The starting design is a 94-residue minibinder that lays its second and third helices against a largely helical target, the condensin complex subunit 1 C-terminal domain-containing protein from Streblomastix strix (possibly a single domain of it).

Target: MKECNGLDSIMTLFNANINKESKDLAAISLSHLYRGQEIKDKSHKEIIAYLKTLINDPNEQIKESAKNGLQDLAGNSINKAEIEADGFAIPK

Starting design: SRRERAEELIARLEALIAKQKSRAGSPEYRAAYESVREFREAFAAILEAIPELAEDPEELEFWLDRTLDDLEGLLENLEERLDELEEEVEAAES

All structures and binding effects here come from computation, and none has been measured.

Binder helix 2 runs from target Ile18 and Asn19, across the nonpolar side chains of target Leu13, Leu25 and Ile10, toward target Cys4. Helix 3 also covers target Leu25 and makes polar contacts with target His32, Arg35, Ser65 and Asp72. Each variant swaps binder residues in the reference, the best design up to that point, and is compared with it.

## Ser35Asn and Asp70Ser

Q: In helix 2, Ser35 grazes target Asn19. In helix 3, Asp70 rests on target Ile28 and hydrogen-bonds to target His32 and Ser65. Do Ser35Asn and Asp70Ser make the binder stick better?

A: Yes, predicted binding improves, and both swaps enter the reference. Asn35 hydrogen-bonds to target Asn19 and Glu21, while Ser70 keeps the bonds to His32 and Ser65 but leaves Ile28. Binder Leu78 and Arg81 ease off target Glu21. The longer reach of Asn may help, though this variant cannot separate the swaps.

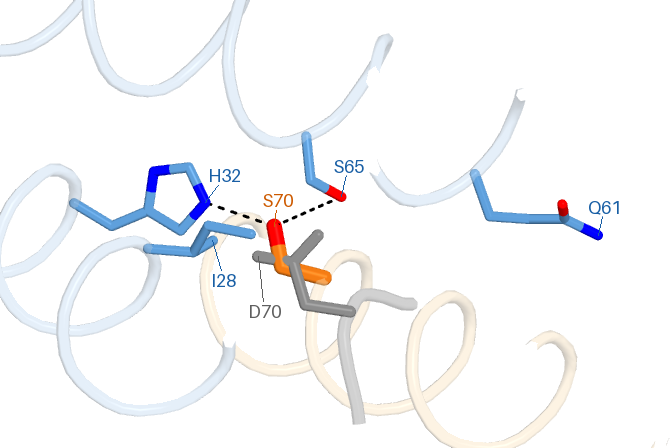
Asp70Ser with target Ile28, His32, Gln61 and Ser65, showing the old side chain in gray, the new in orange and target residues in blue. In every panel, a dashed line is a polar contact in that particular model; the discussion ignores those that don't recur across predictions.

## Ala42Thr

Q: Ala42, in helix 2, now touches target Ser22. If the binder carried Ala42Thr, would binding get stronger?

A: Yes, it is predicted to get much stronger, and Thr42 is kept. It nestles against target Leu25 and Ala26, and binder Asn35, Glu38 and Phe39 gain contacts with target Asn19 or Ser22. The small branched side chain probably fills space that Ala leaves empty.

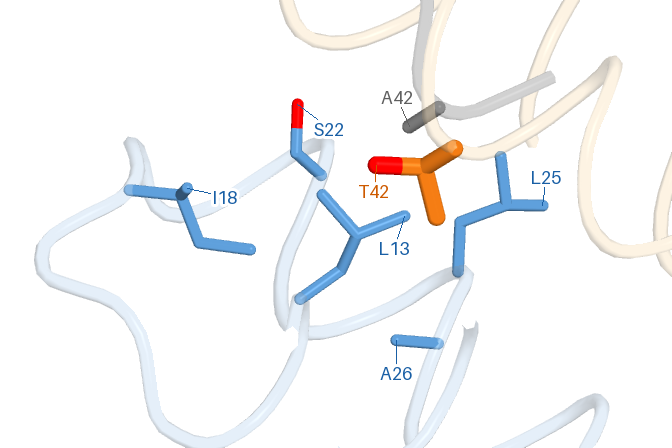
Ala42Thr with target Leu13, Ile18, Ser22, Leu25 and Ala26.

## Thr42Leu

Q: Thr42 sits against target Leu25 and Ala26. Does Thr42Leu affect binding?

A: It seems to: predicted binding weakens sharply, so Thr42 stays. The variant has no reliable placement on the target. Leu is bulkier and lacks a hydroxyl, and it may simply not fit here.

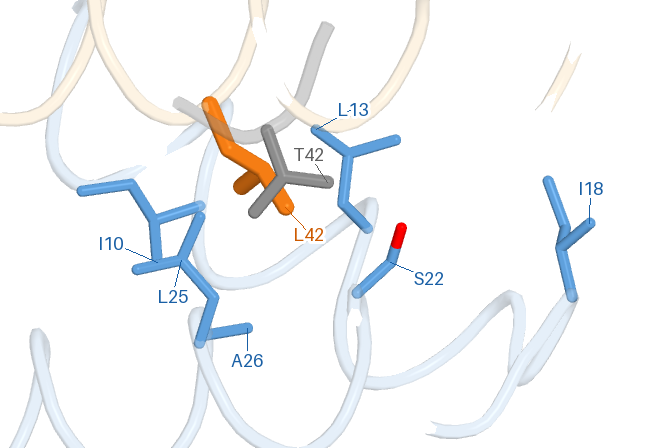
Thr42Leu with target Ile10, Leu13, Ile18, Ser22, Leu25 and Ala26.

## Gly73Asp and Arg81Lys

Q: In helix 3, Gly73 brushes target Gln61, and Arg81 brushes target Glu21. What do Gly73Asp and Arg81Lys mean for target engagement?

A: Probably no real change in predicted engagement, and neither is kept. Asp73 contacts Gln61 and hydrogen-bonds to target Ser65, while Lys81 forms a salt bridge with Glu21. Binder Ser70 loses its own bond to Ser65, however, so one gain may be merely an exchange.

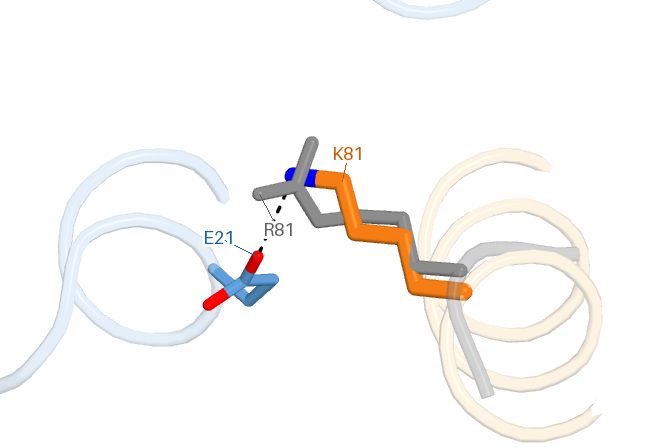
Arg81Lys with target Glu21.

## Ala49Glu

Q: Ala49, in helix 2, lies against target Gly6. If you tried Ala49Glu, what would you anticipate?

A: A decline in predicted binding, so Ala49 stays. Glu49 touches Gly6 and target Ile10 and hydrogen-bonds to the Gly6 backbone, but binder Glu52 loses its bond to that backbone. Glycine lets a helix approach closely, and a long, charged side chain is probably costly in so tight a space.

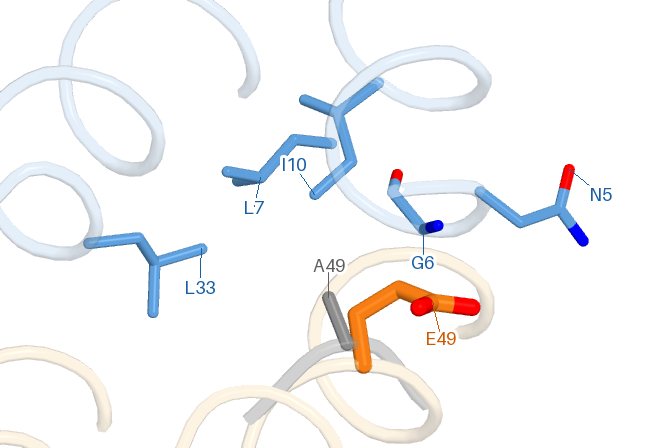
Ala49Glu with target Asn5, Gly6, Leu7, Ile10 and Leu33.

## Ile46Val

Q: Ile46, in helix 2, contacts target Ile10, Leu25 and Ser29. If Ile46Val were made, would binding suffer?

A: No, it is predicted to improve, and Val46 joins the reference. It keeps Ile10 and Ser29 and gives up Leu25. Val is still nonpolar and branched but one carbon smaller, which may let the helix settle more comfortably.

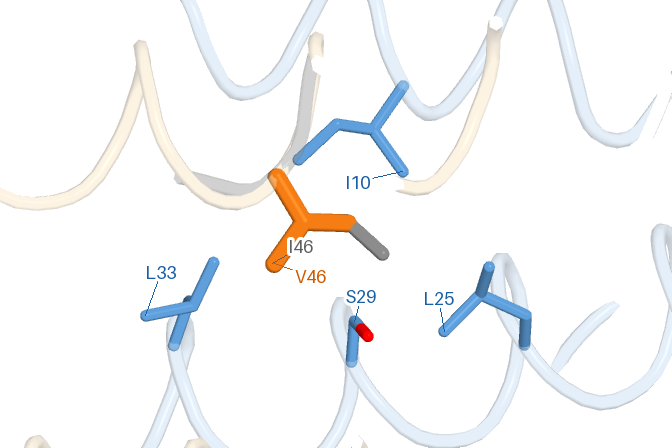
Ile46Val with target Ile10, Leu25, Ser29 and Leu33.

## Val46Glu and Leu74Phe

Q: Val46 touches target Ile10 and Ser29, while Leu74, in helix 3, meets target Leu25, Ile28 and Ile62. Do Val46Glu and Leu74Phe tighten the binder's hold?

A: No, predicted binding is far worse, and both are dropped. No dependable bound arrangement emerges. Glu would put a charge beside Ile10, and Phe could crowd the patch that Leu occupies. Either or both could be responsible.

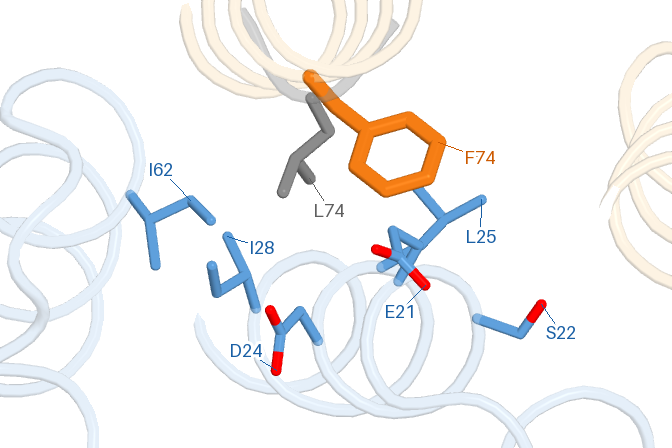
Leu74Phe, with the variant laid onto the earlier design's pose, beside target Glu21, Ser22, Asp24, Leu25, Ile28 and Ile62.

## Asn35Ser

Q: Asn35 leans on target Asn19 and hydrogen-bonds to target Glu21. With Asn35Ser, would binding get stronger?

A: No, it is expected to weaken instead, so Asn35 stays. Ser35 still touches Asn19, bonding to it through backbone, but misses Glu21. Binder Glu38 also loses hydrogen bonds to target Ser22 and the Ile18 backbone. Ser seems too short, which suggests that Asn35 contributed to the first variant's gain.

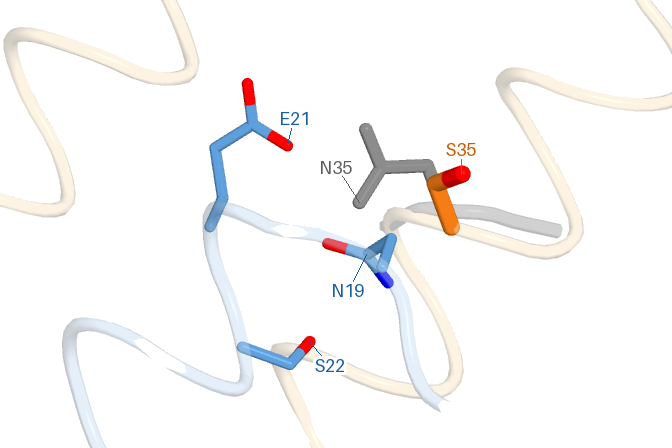
Asn35Ser with target Asn19, Glu21 and Ser22.

## Ile50Asp

Q: Ile50, in helix 2, makes only glancing contact with target Leu33. Does Ile50Asp affect binding?

A: It seems to: computed binding falls steeply, and Ile50 stays. The variant's position on the target becomes uncertain. So light a contact hardly explains this, but a charge in nonpolar surroundings could disturb the interface or the binder's own fold.

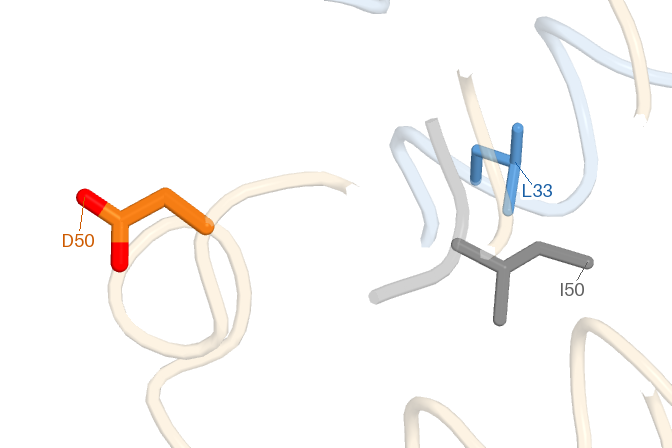
Ile50Asp, with the variant laid onto the earlier design's pose, beside target Leu33.

## Phe62Trp and Leu74Lys

Q: In helix 3, Phe62 skims target Asp72, and Leu74 lies on target Leu25, Ile28 and Ile62. What follows for engagement from Phe62Trp and Leu74Lys?

A: Probably much weaker engagement, by prediction, and neither is kept. The complex cannot be modelled with confidence. Lys would bring charge into a nonpolar patch, though the larger Trp may also matter. Both variants that replace Leu74 fare badly, but each carries a second swap.

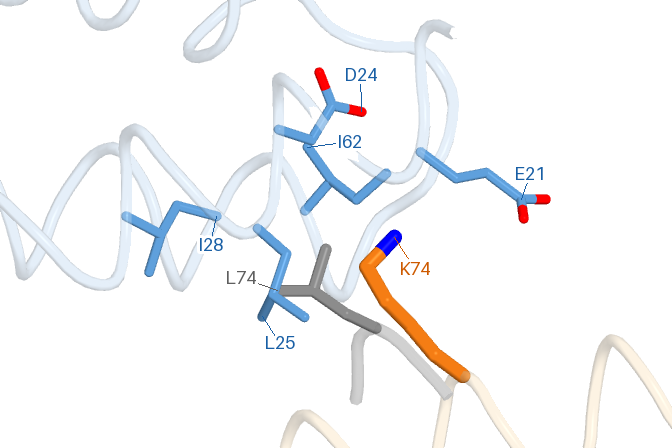
Leu74Lys with target Glu21, Asp24, Leu25, Ile28 and Ile62.

## Thr42Ala

Q: In the current reference, Thr42 hydrogen-bonds to target Asn17 and touches target Leu25 and Ala26. What would you anticipate from Thr42Ala?

A: A predicted decline, so Thr42 remains. Ala42 only grazes target Leu13 and Leu25, and the bond to Asn17 disappears. Binder Asn35 and Glu38 also lose bonds, to target Glu21 and the Ile18 backbone respectively. With Ala apparently too small and Leu too large, Thr seems to suit through its size and perhaps its hydroxyl.

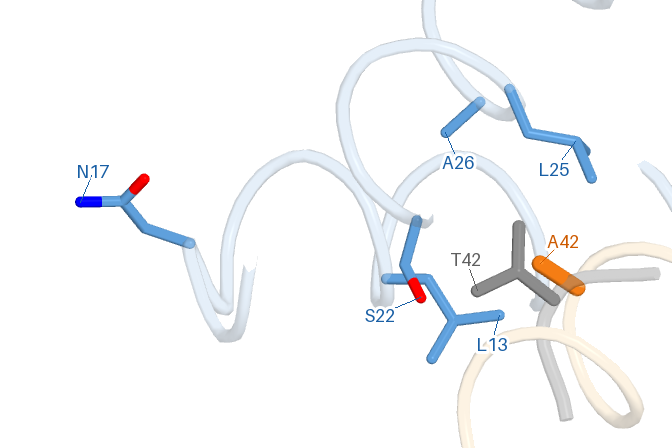
Thr42Ala with target Leu13, Asn17, Ser22, Leu25 and Ala26.

## Trp63Leu

Q: Trp63, in helix 3, now only brushes target His32 and Arg35. Would binding suffer with Trp63Leu?

A: No, modelled binding actually improves, and Leu63 is carried forward. It lightly touches target His32 and Leu33, so the contacts do not explain the gain. Possibly the large ring gets in the way while contributing little.

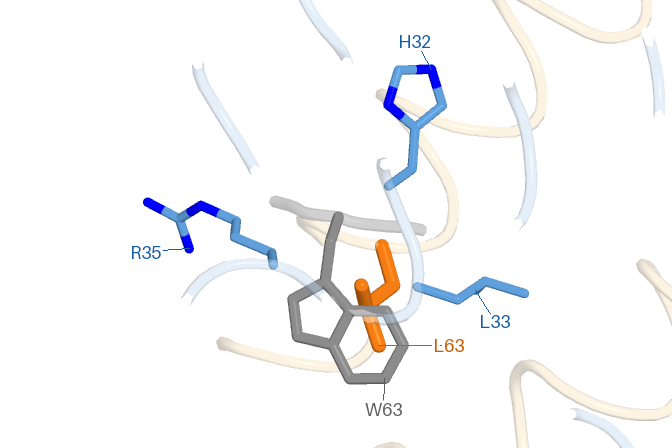
Trp63Leu with target His32, Leu33 and Arg35.

## Phe43Gln

Q: Phe43, in helix 2, rests against target Leu25. Does Phe43Gln make the binder stick better?

A: No, predicted binding stays roughly where it was, and Phe43 is retained. Gln43 scarcely reaches Leu25, and binder Glu38 loses its bond to target Ser22. The ring may be dispensable because several other binder residues also cover Leu25.

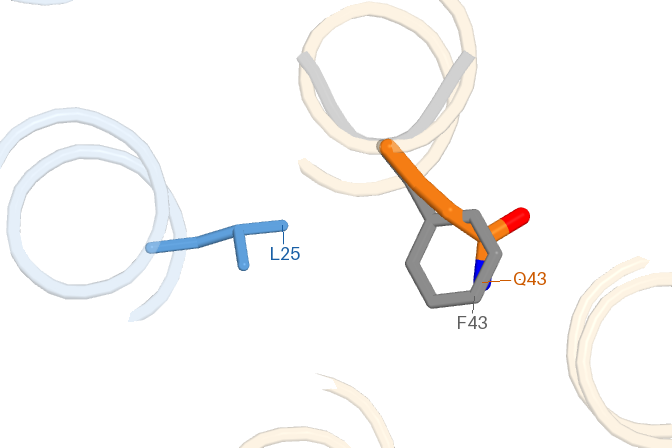
Phe43Gln with target Leu25.

## Asn35Leu

Q: Asn35 contacts target Asn19 and hydrogen-bonds to target Glu21. If the binder carried Asn35Leu, would binding strengthen?

A: No, it is predicted to stay about the same, so Asn35 remains. Leu35 touches both target residues without the hydrogen bond. Since similarly sized Leu serves and smaller Ser does worse, filling this space probably matters more than the bond.

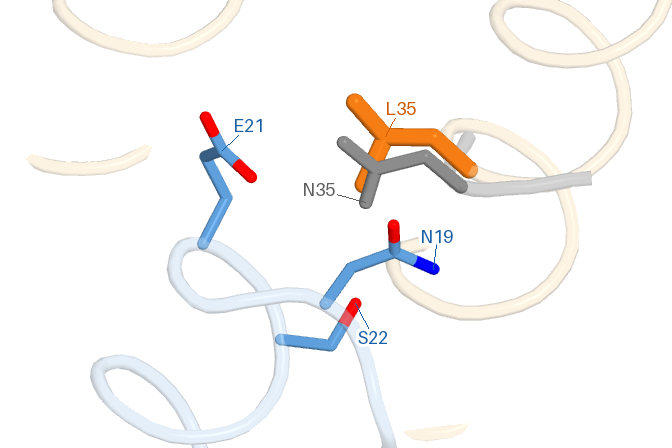
Asn35Leu with target Asn19, Glu21 and Ser22.

## Ile50Val and Glu55Ala

Q: Ile50 skims target Leu33, and Glu55, in a binder loop, skims target Lys2. Do Ile50Val and Glu55Ala affect binding?

A: They don't appear to in the prediction, and neither is adopted. Val50 keeps the light touch on Leu33, while Ala55 has no lasting target contact. Binder Thr42 gains target Leu13, and binder Asn35 and Glu38 each lose a hydrogen bond. Unlike Asp, Val keeps position 50 nonpolar, which may be what counts.

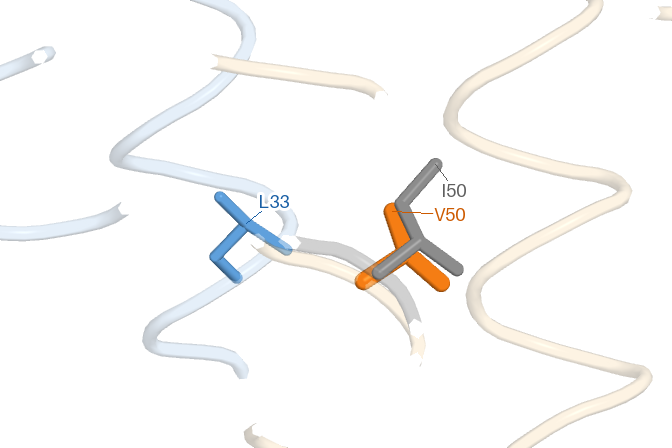
Ile50Val with target Leu33.

## Phe39Leu

Q: Phe39, in helix 2, spans target Glu21 and Leu25 and makes a backbone hydrogen bond with target Ser22. What does Phe39Leu do to engagement?

A: It probably weakens in the model, so Phe39 stays. Leu39 keeps Leu25 and the backbone bond but loses Glu21. Binder Glu38 loosens from target Asn19 and Ser22, and binder Ser70 loses its bond to target His32. The broad ring likely covers this surface better than Leu can.

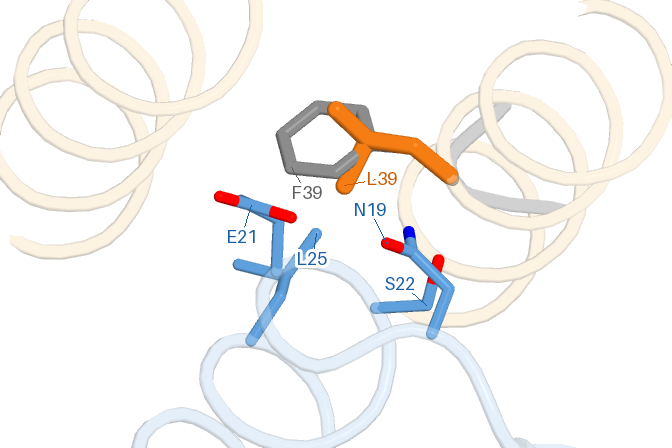
Phe39Leu with target Asn19, Glu21, Ser22 and Leu25.

## What this target wants

The best design carries Ser35Asn, Ala42Thr, Ile46Val, Trp63Leu and Asp70Ser. It is predicted to bind far better than the start, with a confidently modelled interface.

Final design: SRRERAEELIARLEALIAKQKSRAGSPEYRAAYENVREFRETFAAVLEAIPELAEDPEELEFLLDRTLDSLEGLLENLEERLDELEEEVEAAES

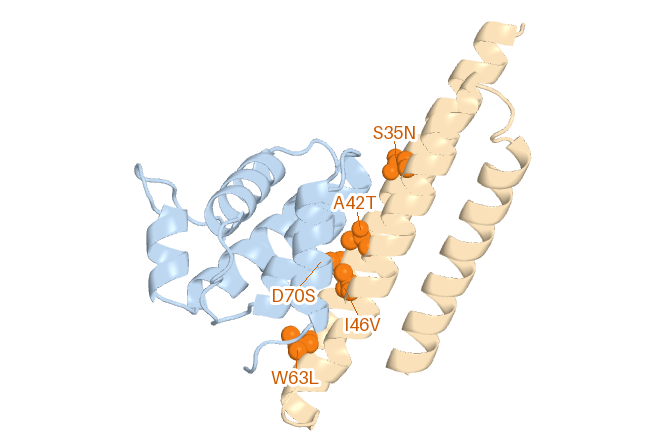
The whole final complex, with the target in pale blue, the binder in pale orange and side chains that differ from the start as orange spheres.

The predictions favor a closely fitted binder helix 2: aromatic Phe39 over target Glu21 and Leu25, compact Thr42 against target Leu25 and Ala26, Val46 beside target Ile10, and small Ala49 opposite target Gly6. Binder position 35 does best with a medium-sized side chain, Asn or Leu. Position 50 appears to need a nonpolar one, while position 43 tolerates Gln.

On binder helix 3, they favor Leu over Trp at 63 and, more tentatively, keeping Leu74 on target Leu25, Ile28 and Ile62. Polar binder residues complete the modelled interface, though their individual contributions are untested: Glu38 bonds around target Asn19, Ser70 bonds to target His32 and Ser65, and Arg66 pairs with target Asp72.

The predictions argue against Leu or Ala at binder position 42, against shrinking 35 or 39, and against acidic residues at 49 and 50. Charge at 46 or 74 and a ring at 74 are also suspect, though seen only in paired swaps. Overall, they reward a well-sized side chain more consistently than an added polar contact.